Designing a minibinder against the enamine deaminase RidA

The surface this binder covers on RidA, a bacterial enamine deaminase, has two parts: an acidic loop that runs into a short helical stretch, and an arginine-bearing helix that ends in another loop. The binder, 71 residues long, meets them mainly with its second and third helices.

Target sequence: MTQRHTINPDGLFDSLQYGFSQAMMVEGGRRLLLSGQVGVDENEKTVEGGIGAQTVKALDNIDYLLKQAGGDLSHVVMLRIYIAEAARDDQRPITEALRRAFPSNPPPSSWIIVTGLSLPEWLIEIEAEAVLP

Starting binder sequence: VTEEEIDALFEEAASFELTDAEDKELRQQLAYFRSRAEEVPGKPERRRRAYAQVEEDARKLLRSLRRRAAQ

Predicted starting complex, target first:
């Protein structure tokens, strides 16, 4: 049986306000490792609306991929979030998207500013790890 | 802001005829509110910040609902 729970001790800052937990303990289950997702549709067309729209689309792509394996976003146990330098000062939409996608027990995440992603219009890329029963 | 004031905002939002997307967002905001309320007892500074964020999101949703209803 797969078991998991978040760990958010008082001695660390309140990361839940940003939509992520400090740690997640996972025991058992099947690991699913996903390629990083960007804010594009199935034709590699980048969605309009800036980093907010691209974040929502990247999370939707992750959810879609998980559904192909019998899961959904609730099975995500880790996120790595890469933010293009051009968008470094516009990170609030990321927090909003994470709070909506993971309203309770959010996965831990790292947020890293990079010089750029593979195309200049891509502002965010999200790498997920999941655990399925 | 108090839990009662936040509850009133969500009750008002729920009184609208919601699209599927609006209903999903309302449910997600409620889930976040309840999760934070359970995780910040005895931490007034964290509670105050969490409730301010919840209030801001709820009021944004309400403004959107009121605008659509006026069309």
């Amino acid at each position: 049986m797969t078991q998991r729970h978040t760990i958010n001790p008082d001695g660390l800052f309140d990361s839940l306000q940003y939509g992520f937990s400090q740690a997640m303990m996972v025991e058992g289950g099947r690991r699913l490792l996903l390629s990083g997702q960007v804010g594009v549709d199935e034709n590699e067309k980048t969605v309009e609306g800036g980093i907010g729209a691209q974040t929502v689309k990247a999370l939707d792509n992750i959810d879609y991929l998980l559904k192909q394996a019998g899961g959904d976003l609730s099975h995500v146990v880790m996120l790595r979030i890469y933010i293009a330098e051009a968008a470094r000062d516009d990170q609030r939409p990321i927090t909003e998207a994470l709070r909506r996608a993971f309203p309770s027990n959010p996965p831990p995440s790292s947020w890293i500013i990079v010089t750029g992603l593979s195309l200049p219009e891509w502002l965010i890329e999200i790498e997920a790890e999941a655990v399925l029963p | 802001v108090t839990e009662e004031e936040i509850d009133a905002l969500f009750e008002e939002a729920a009184s609208f005829e919601l699209t599927d997307a609006e209903d999903k967002e309302l449910r997600q905001q409620l889930a976040y509110f309840r999760s934070r309320a359970e995780e910040v007892p005895g931490k007034p500074e964290r509670r105050r910040r969490a409730y301010a964020q919840v209030e801001e999101d709820a009021r944004k949703l309400l403004r959107s609902l009121r605008r659509r209803a006026a069309q």

At the start, binder residues R36, K43 and R46 engage the target's acidic loop around D10 and D14. The binder's E25 and D57 pair with the target's R100 and R99, and its Y32 reaches between the two regions, touching the target's L16, R99 and P103.

All structures and outcomes here are computer predictions, and none is a measurement. Every swap is in the binder, and each mutant is made from and compared with the baseline, the best design so far.

1. What does S35K do in the second helix? The modelled interface deteriorates sharply. The serine rests against the target's S104, and with lysine no reliable binding arrangement is predicted. A long, charged side chain may not fit so close to that loop. The starting design remains the baseline.

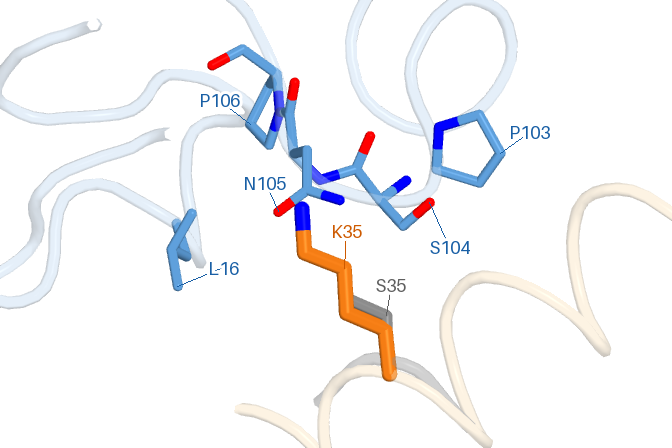
S35K, overlaid on the baseline's pose near target P103 and S104, with the old side chain gray, the new one orange and target residues blue. In every panel, a dashed line is a polar contact in that particular model; the text follows the consensus of the predictions, so the two can differ.

2. How does E25W+A31R fare? The modelled interface deteriorates badly, and the baseline stays. E25 forms a salt bridge with the target's R100, while A31 lies against the target's P103. The mutant has no dependable pose. Losing the acid or adding a bulky positive group could each be responsible.

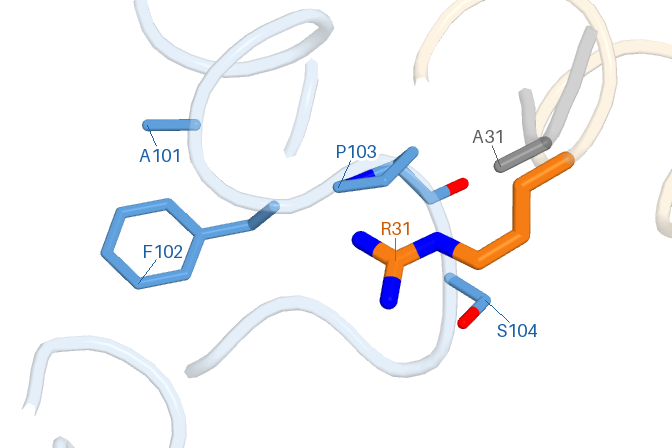
A31R, overlaid on the baseline's pose beside target P103 and S104.

3. What follows from Q29I, also in the second helix? The modelled interface improves. Glutamine only grazes the target's R100, whereas isoleucine sits against it, plausibly because an arginine's hydrocarbon stem suits a nonpolar neighbor. Elsewhere, binder R49 gains a salt bridge with target D14, and binder Q53 and K43 settle against target R99 and D10, respectively. Q29I enters the baseline.

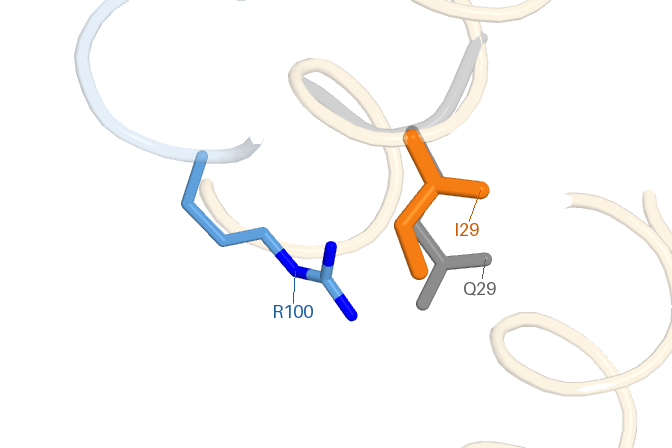
Q29I next to target R100.

4. What happens with A31E+Q53L? The modelled interface improves, and both swaps are carried forward. Glutamate keeps alanine's contact with the target's P103 and extends to S104, forming a hydrogen bond. In the third helix, leucine keeps glutamine's contact with the target's R99 and adds Q17. The binder's Y32 also regains its starting hydrogen bond to the backbone of target L16, while R49 loses its salt bridge. Either swap, or both, may explain the gain.

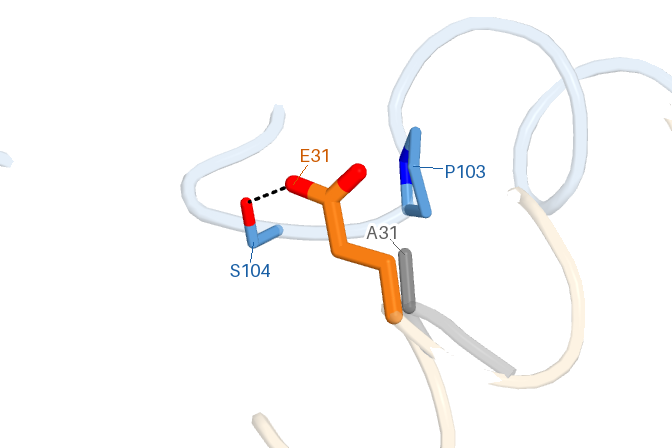
A31E beside target P103 and S104.

5. How does the third helix respond to D57E? The modelled interface deteriorates steeply, so the swap is dropped. The baseline's aspartate forms salt bridges with the target's R99 and R100, but the glutamate mutant cannot be placed with confidence. Since the charge is unchanged, the acid's exact reach probably matters.

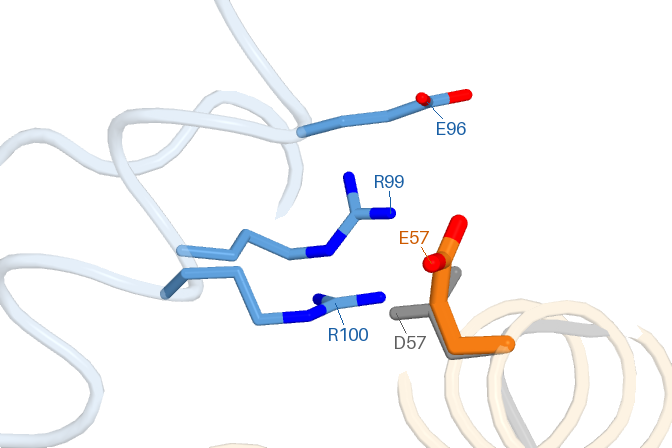
D57E, overlaid on the baseline's pose near target E96, R99 and R100.

6. What about E25D+D57S? Here the modelled interface deteriorates severely, and the baseline stands. One swap shortens the acid paired with the target's R100, and the other removes the acid serving both R99 and R100. No trustworthy pose emerges. Weaker pairing with the arginines is a likely cause, though the swaps' shares are unknown.

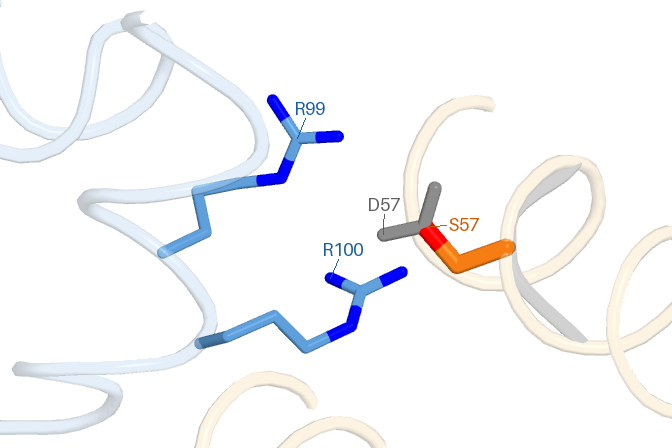
D57S, overlaid on the baseline's pose by target R99 and R100.

7. Where does E31A+L53D lead? The modelled interface deteriorates greatly, and neither swap is kept. Alanine still touches the target's P103 but gives up S104 and its hydrogen bond. Aspartate gains a salt bridge with the target's R99 but loses leucine's contact with Q17. The new charge pair apparently cannot make up for what the two positions surrender.

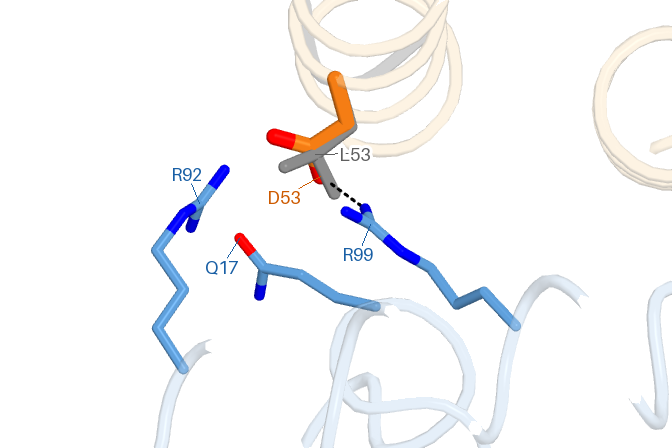
L53D among target Q17, R92 and R99.

8. What is the effect of R36Q+D57K? The modelled interface deteriorates drastically, leaving the baseline in place. R36 pairs with the target's D14 and lies against L16, and glutamine cannot form that salt bridge. Lysine at 57 would bring a positive charge to the target's R99 and R100. Either change could explain why no convincing pose is found.

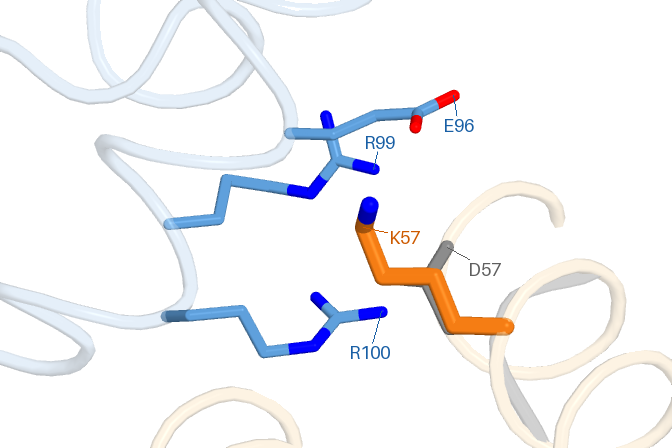
D57K, overlaid on the baseline's pose near target E96, R99 and R100.

9. How does K43Y+D57M turn out? The modelled interface deteriorates heavily, with no reliable pose, and the mutant is set aside. K43, in a binder loop, touches the target's D10, and tyrosine removes its complementary charge. Methionine cannot supply D57's salt bridges to the target arginines. Every replacement of D57 so far fares poorly, although only D57E isolates that position.

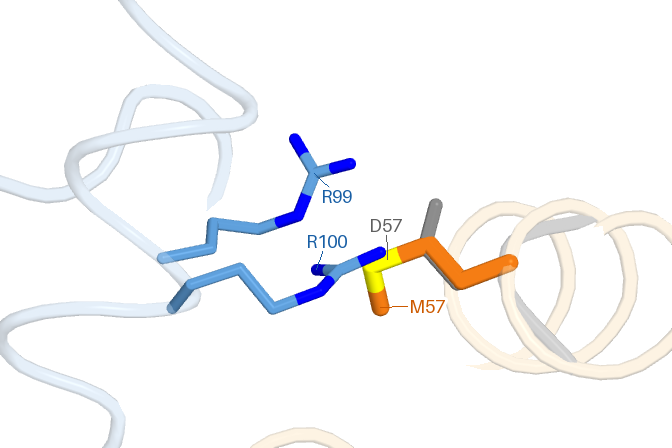
D57M, overlaid on the baseline's pose by target R99 and R100.

10. What comes of L53I? The modelled interface is essentially unchanged, and the baseline keeps leucine. Isoleucine touches the target's Q17 and R99 just as leucine does, suggesting that this site accepts either branching pattern in a nonpolar side chain of this size.

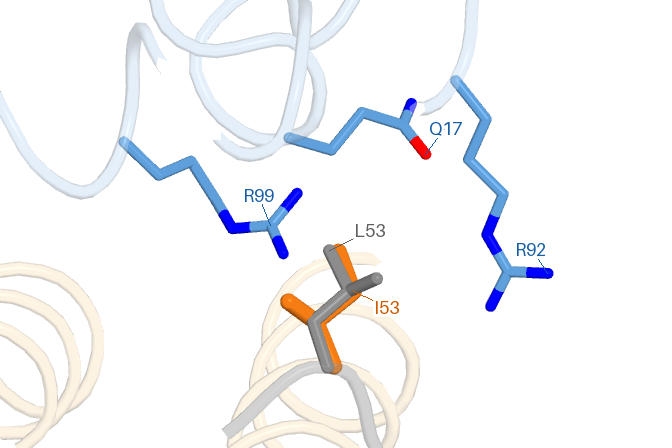
L53I among target Q17, R92 and R99.

11. What does Q28A+P41K do? The modelled interface improves, and the baseline takes both swaps. Alanine in the second helix gives up glutamine's hydrogen bond to the backbone of target R100, but still touches that residue and adds P103. Loop position 41 has no lasting target contact before or after, while binder E39 now rests on target L16. A closer fit at 28 or a change in the loop could be responsible.

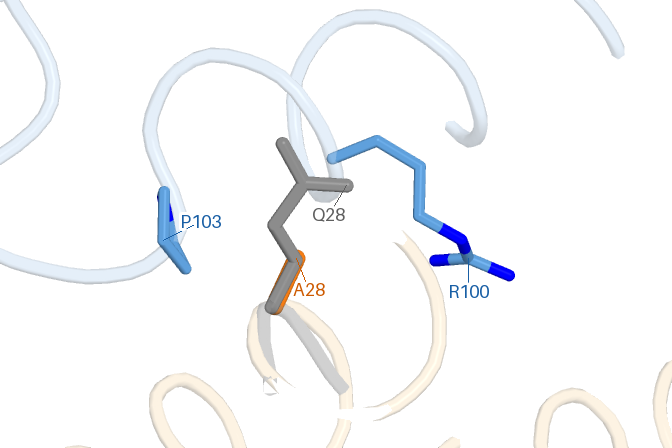
Q28A beside target R100 and P103.

12. How does E31D+R49Y fare? The modelled interface deteriorates sharply, and the baseline holds. E31 lies against the target's P103 and hydrogen-bonds to S104, whereas R49 only brushes the target's Q17. The mutant's placement is too uncertain to read contacts from. Aspartate may fall short of S104, or tyrosine may fit poorly at 49.

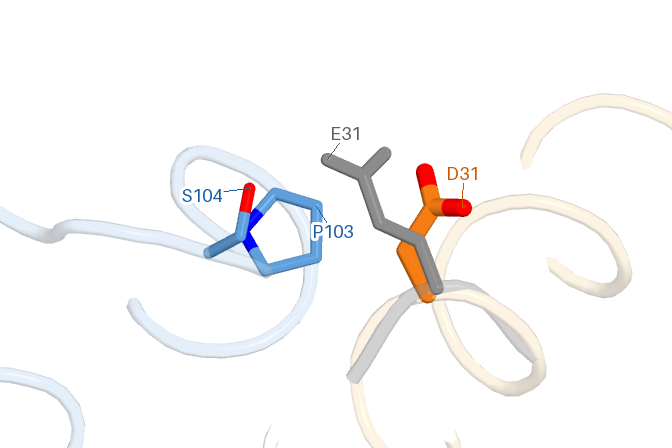
E31D, overlaid on the baseline's pose beside target P103 and S104.

13. What happens with E39F, late in the second helix? The modelled interface deteriorates, so glutamate stays. Phenylalanine keeps the contact with the target's L16 and adds one with N8. The contacts do not explain the decline, but they show that touching more of the target need not help.

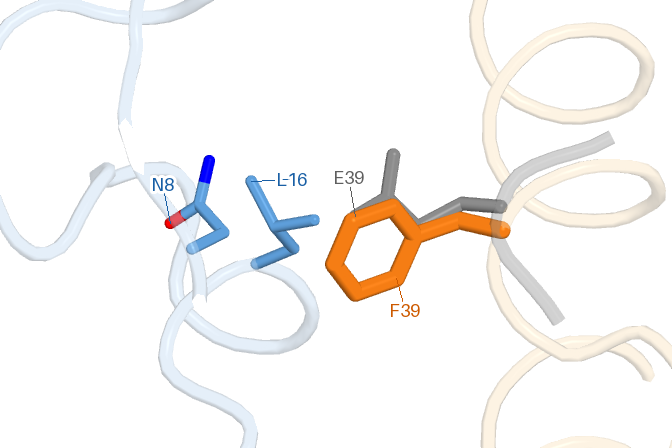
E39F near target N8 and L16.

14. What follows from R46Y in the third helix? The modelled interface deteriorates greatly, and the swap is discarded. Arginine hydrogen-bonds to the backbone of the target's D10 and L12 and lies against D14. Tyrosine keeps only the D14 contact, and binder K43 also loses touch with target D10. Arginine's positively charged tip, rich in hydrogen-bond donors, seems to anchor this acidic loop.

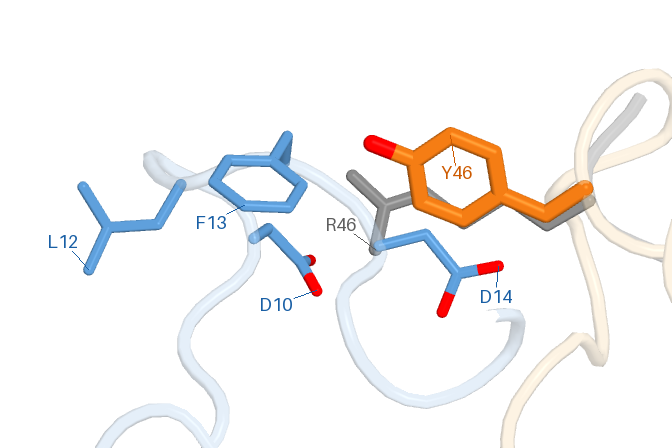
R46Y against the target loop of D10, L12, F13 and D14.

15. What about Y32M+L53F? The modelled interface deteriorates severely, and the baseline is retained. Methionine still touches the target's R99 and P103 but loses tyrosine's hydrogen bond to the L16 backbone. Phenylalanine keeps leucine's contacts with target Q17 and R99, while binder R46 trades its contact with target D14 for a salt bridge with D10. The missing hydroxyl is a suspect, as is the extra bulk at 53.

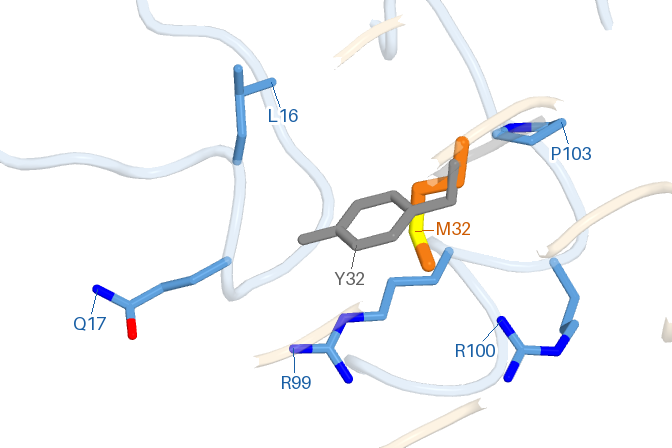
Y32M among target L16, Q17, R99 and P103.

16. Where does E39Q+L53I lead? The modelled interface holds roughly level, and the baseline does not change. Glutamine rests on the target's L16 as glutamate does, and isoleucine again preserves the contacts with target Q17 and R99. Because L53I alone also makes little difference, the charge at 39 appears dispensable.

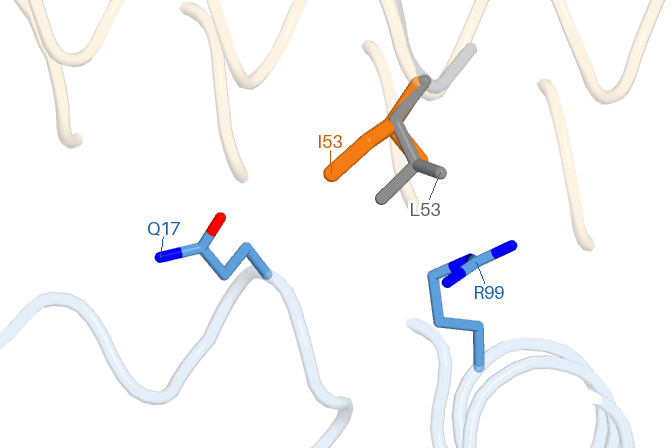
L53I beside target Q17 and R99.

17. What is the effect of E25Q+I29V? The modelled interface deteriorates, and neither swap is adopted. Glutamine loses the salt bridge with the target's R100 and hardly reaches it, while the smaller valine still lies against it. Unfavorable approaches of binder positions 25 and 57 to the target's acidic E96 disappear, yet that relief seems not to offset a looser hold on R100.

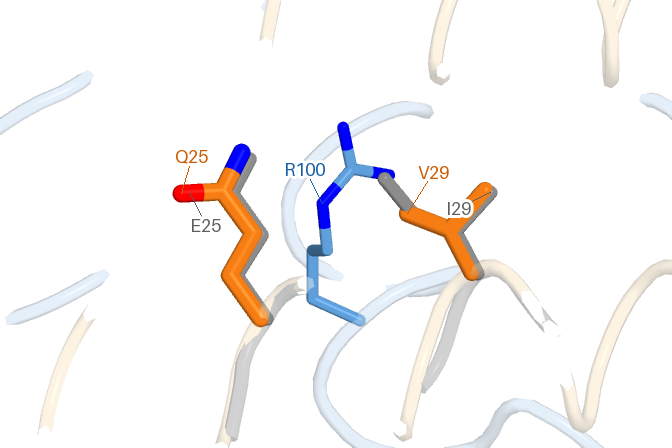
E25Q+I29V next to target R100.

18. How does Y32F+R46K turn out? The modelled interface deteriorates, so the baseline stays. Phenylalanine keeps the contacts with target R99 and P103 but cannot hydrogen-bond to the L16 backbone. Lysine still touches target D14 and forms a salt bridge with D10, but loses arginine's backbone hydrogen bonds. Binder E39 also comes near the like-charged target D14. The lost backbone bonds are a plausible cause, though neither swap is isolated.

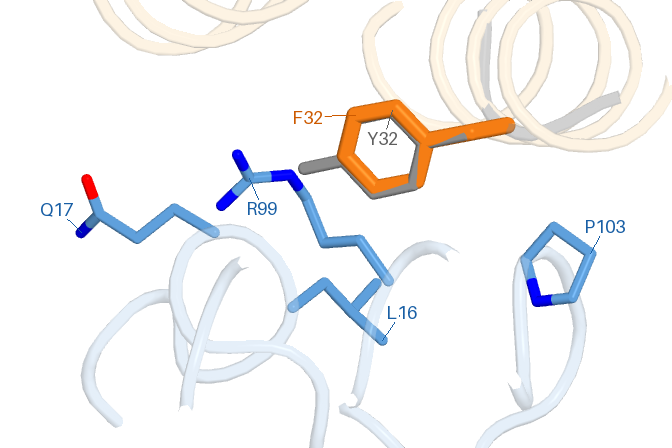
Y32F among target L16, Q17, R99 and P103.

The best design overall is mutant 11, which differs from the start by Q28A+Q29I+A31E+P41K+Q53L. Its modelled interface is much improved over the starting one and is predicted with confidence.

Final binder sequence: VTEEEIDALFEEAASFELTDAEDKELRAILEYFRSRAEEVKGKPERRRRAYALVEEDARKLLRSLRRRAAQ

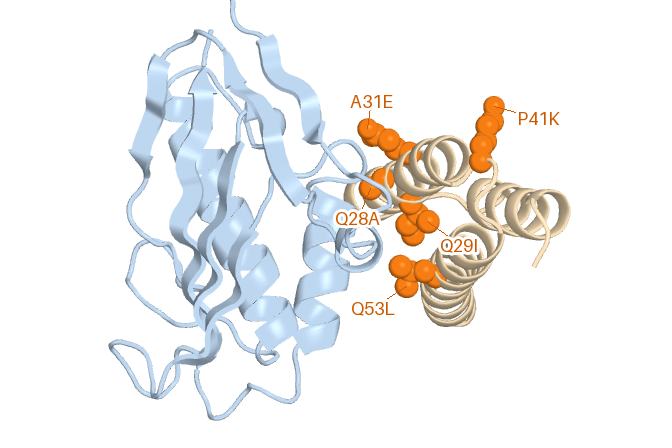
The final complex, with the target pale blue, the binder pale orange and side chains that differ from the start as orange spheres.

What does this target want from a binder? Around the target's R99 and R100, the predictions favor acids backed by nonpolar packing: aspartate specifically at binder position 57, glutamate at 25, isoleucine at 29, and leucine or isoleucine at 53, which also reaches target Q17. In the final model, binder K60 pairs with the neighboring target E96.

Along the target's P103 and S104, they favor serine at 35 and, on evidence from paired swaps, alanine at 28 and glutamate at 31. Toward the acidic loop and L16, they favor backbone hydrogen bonds from arginine at 46 and probably tyrosine at 32. The binder's R36 and K43 supply positive partners for target D14 and D10, although neither is tested alone, and position 39 accepts glutamate or glutamine.

The predictions argue against lysine at 35, phenylalanine at 39, tyrosine at 46 and even a slightly longer acid at 57. They also discourage stripping away the acids that face the target's arginines, or counting on a new salt bridge to replace established packing and backbone hydrogen bonds.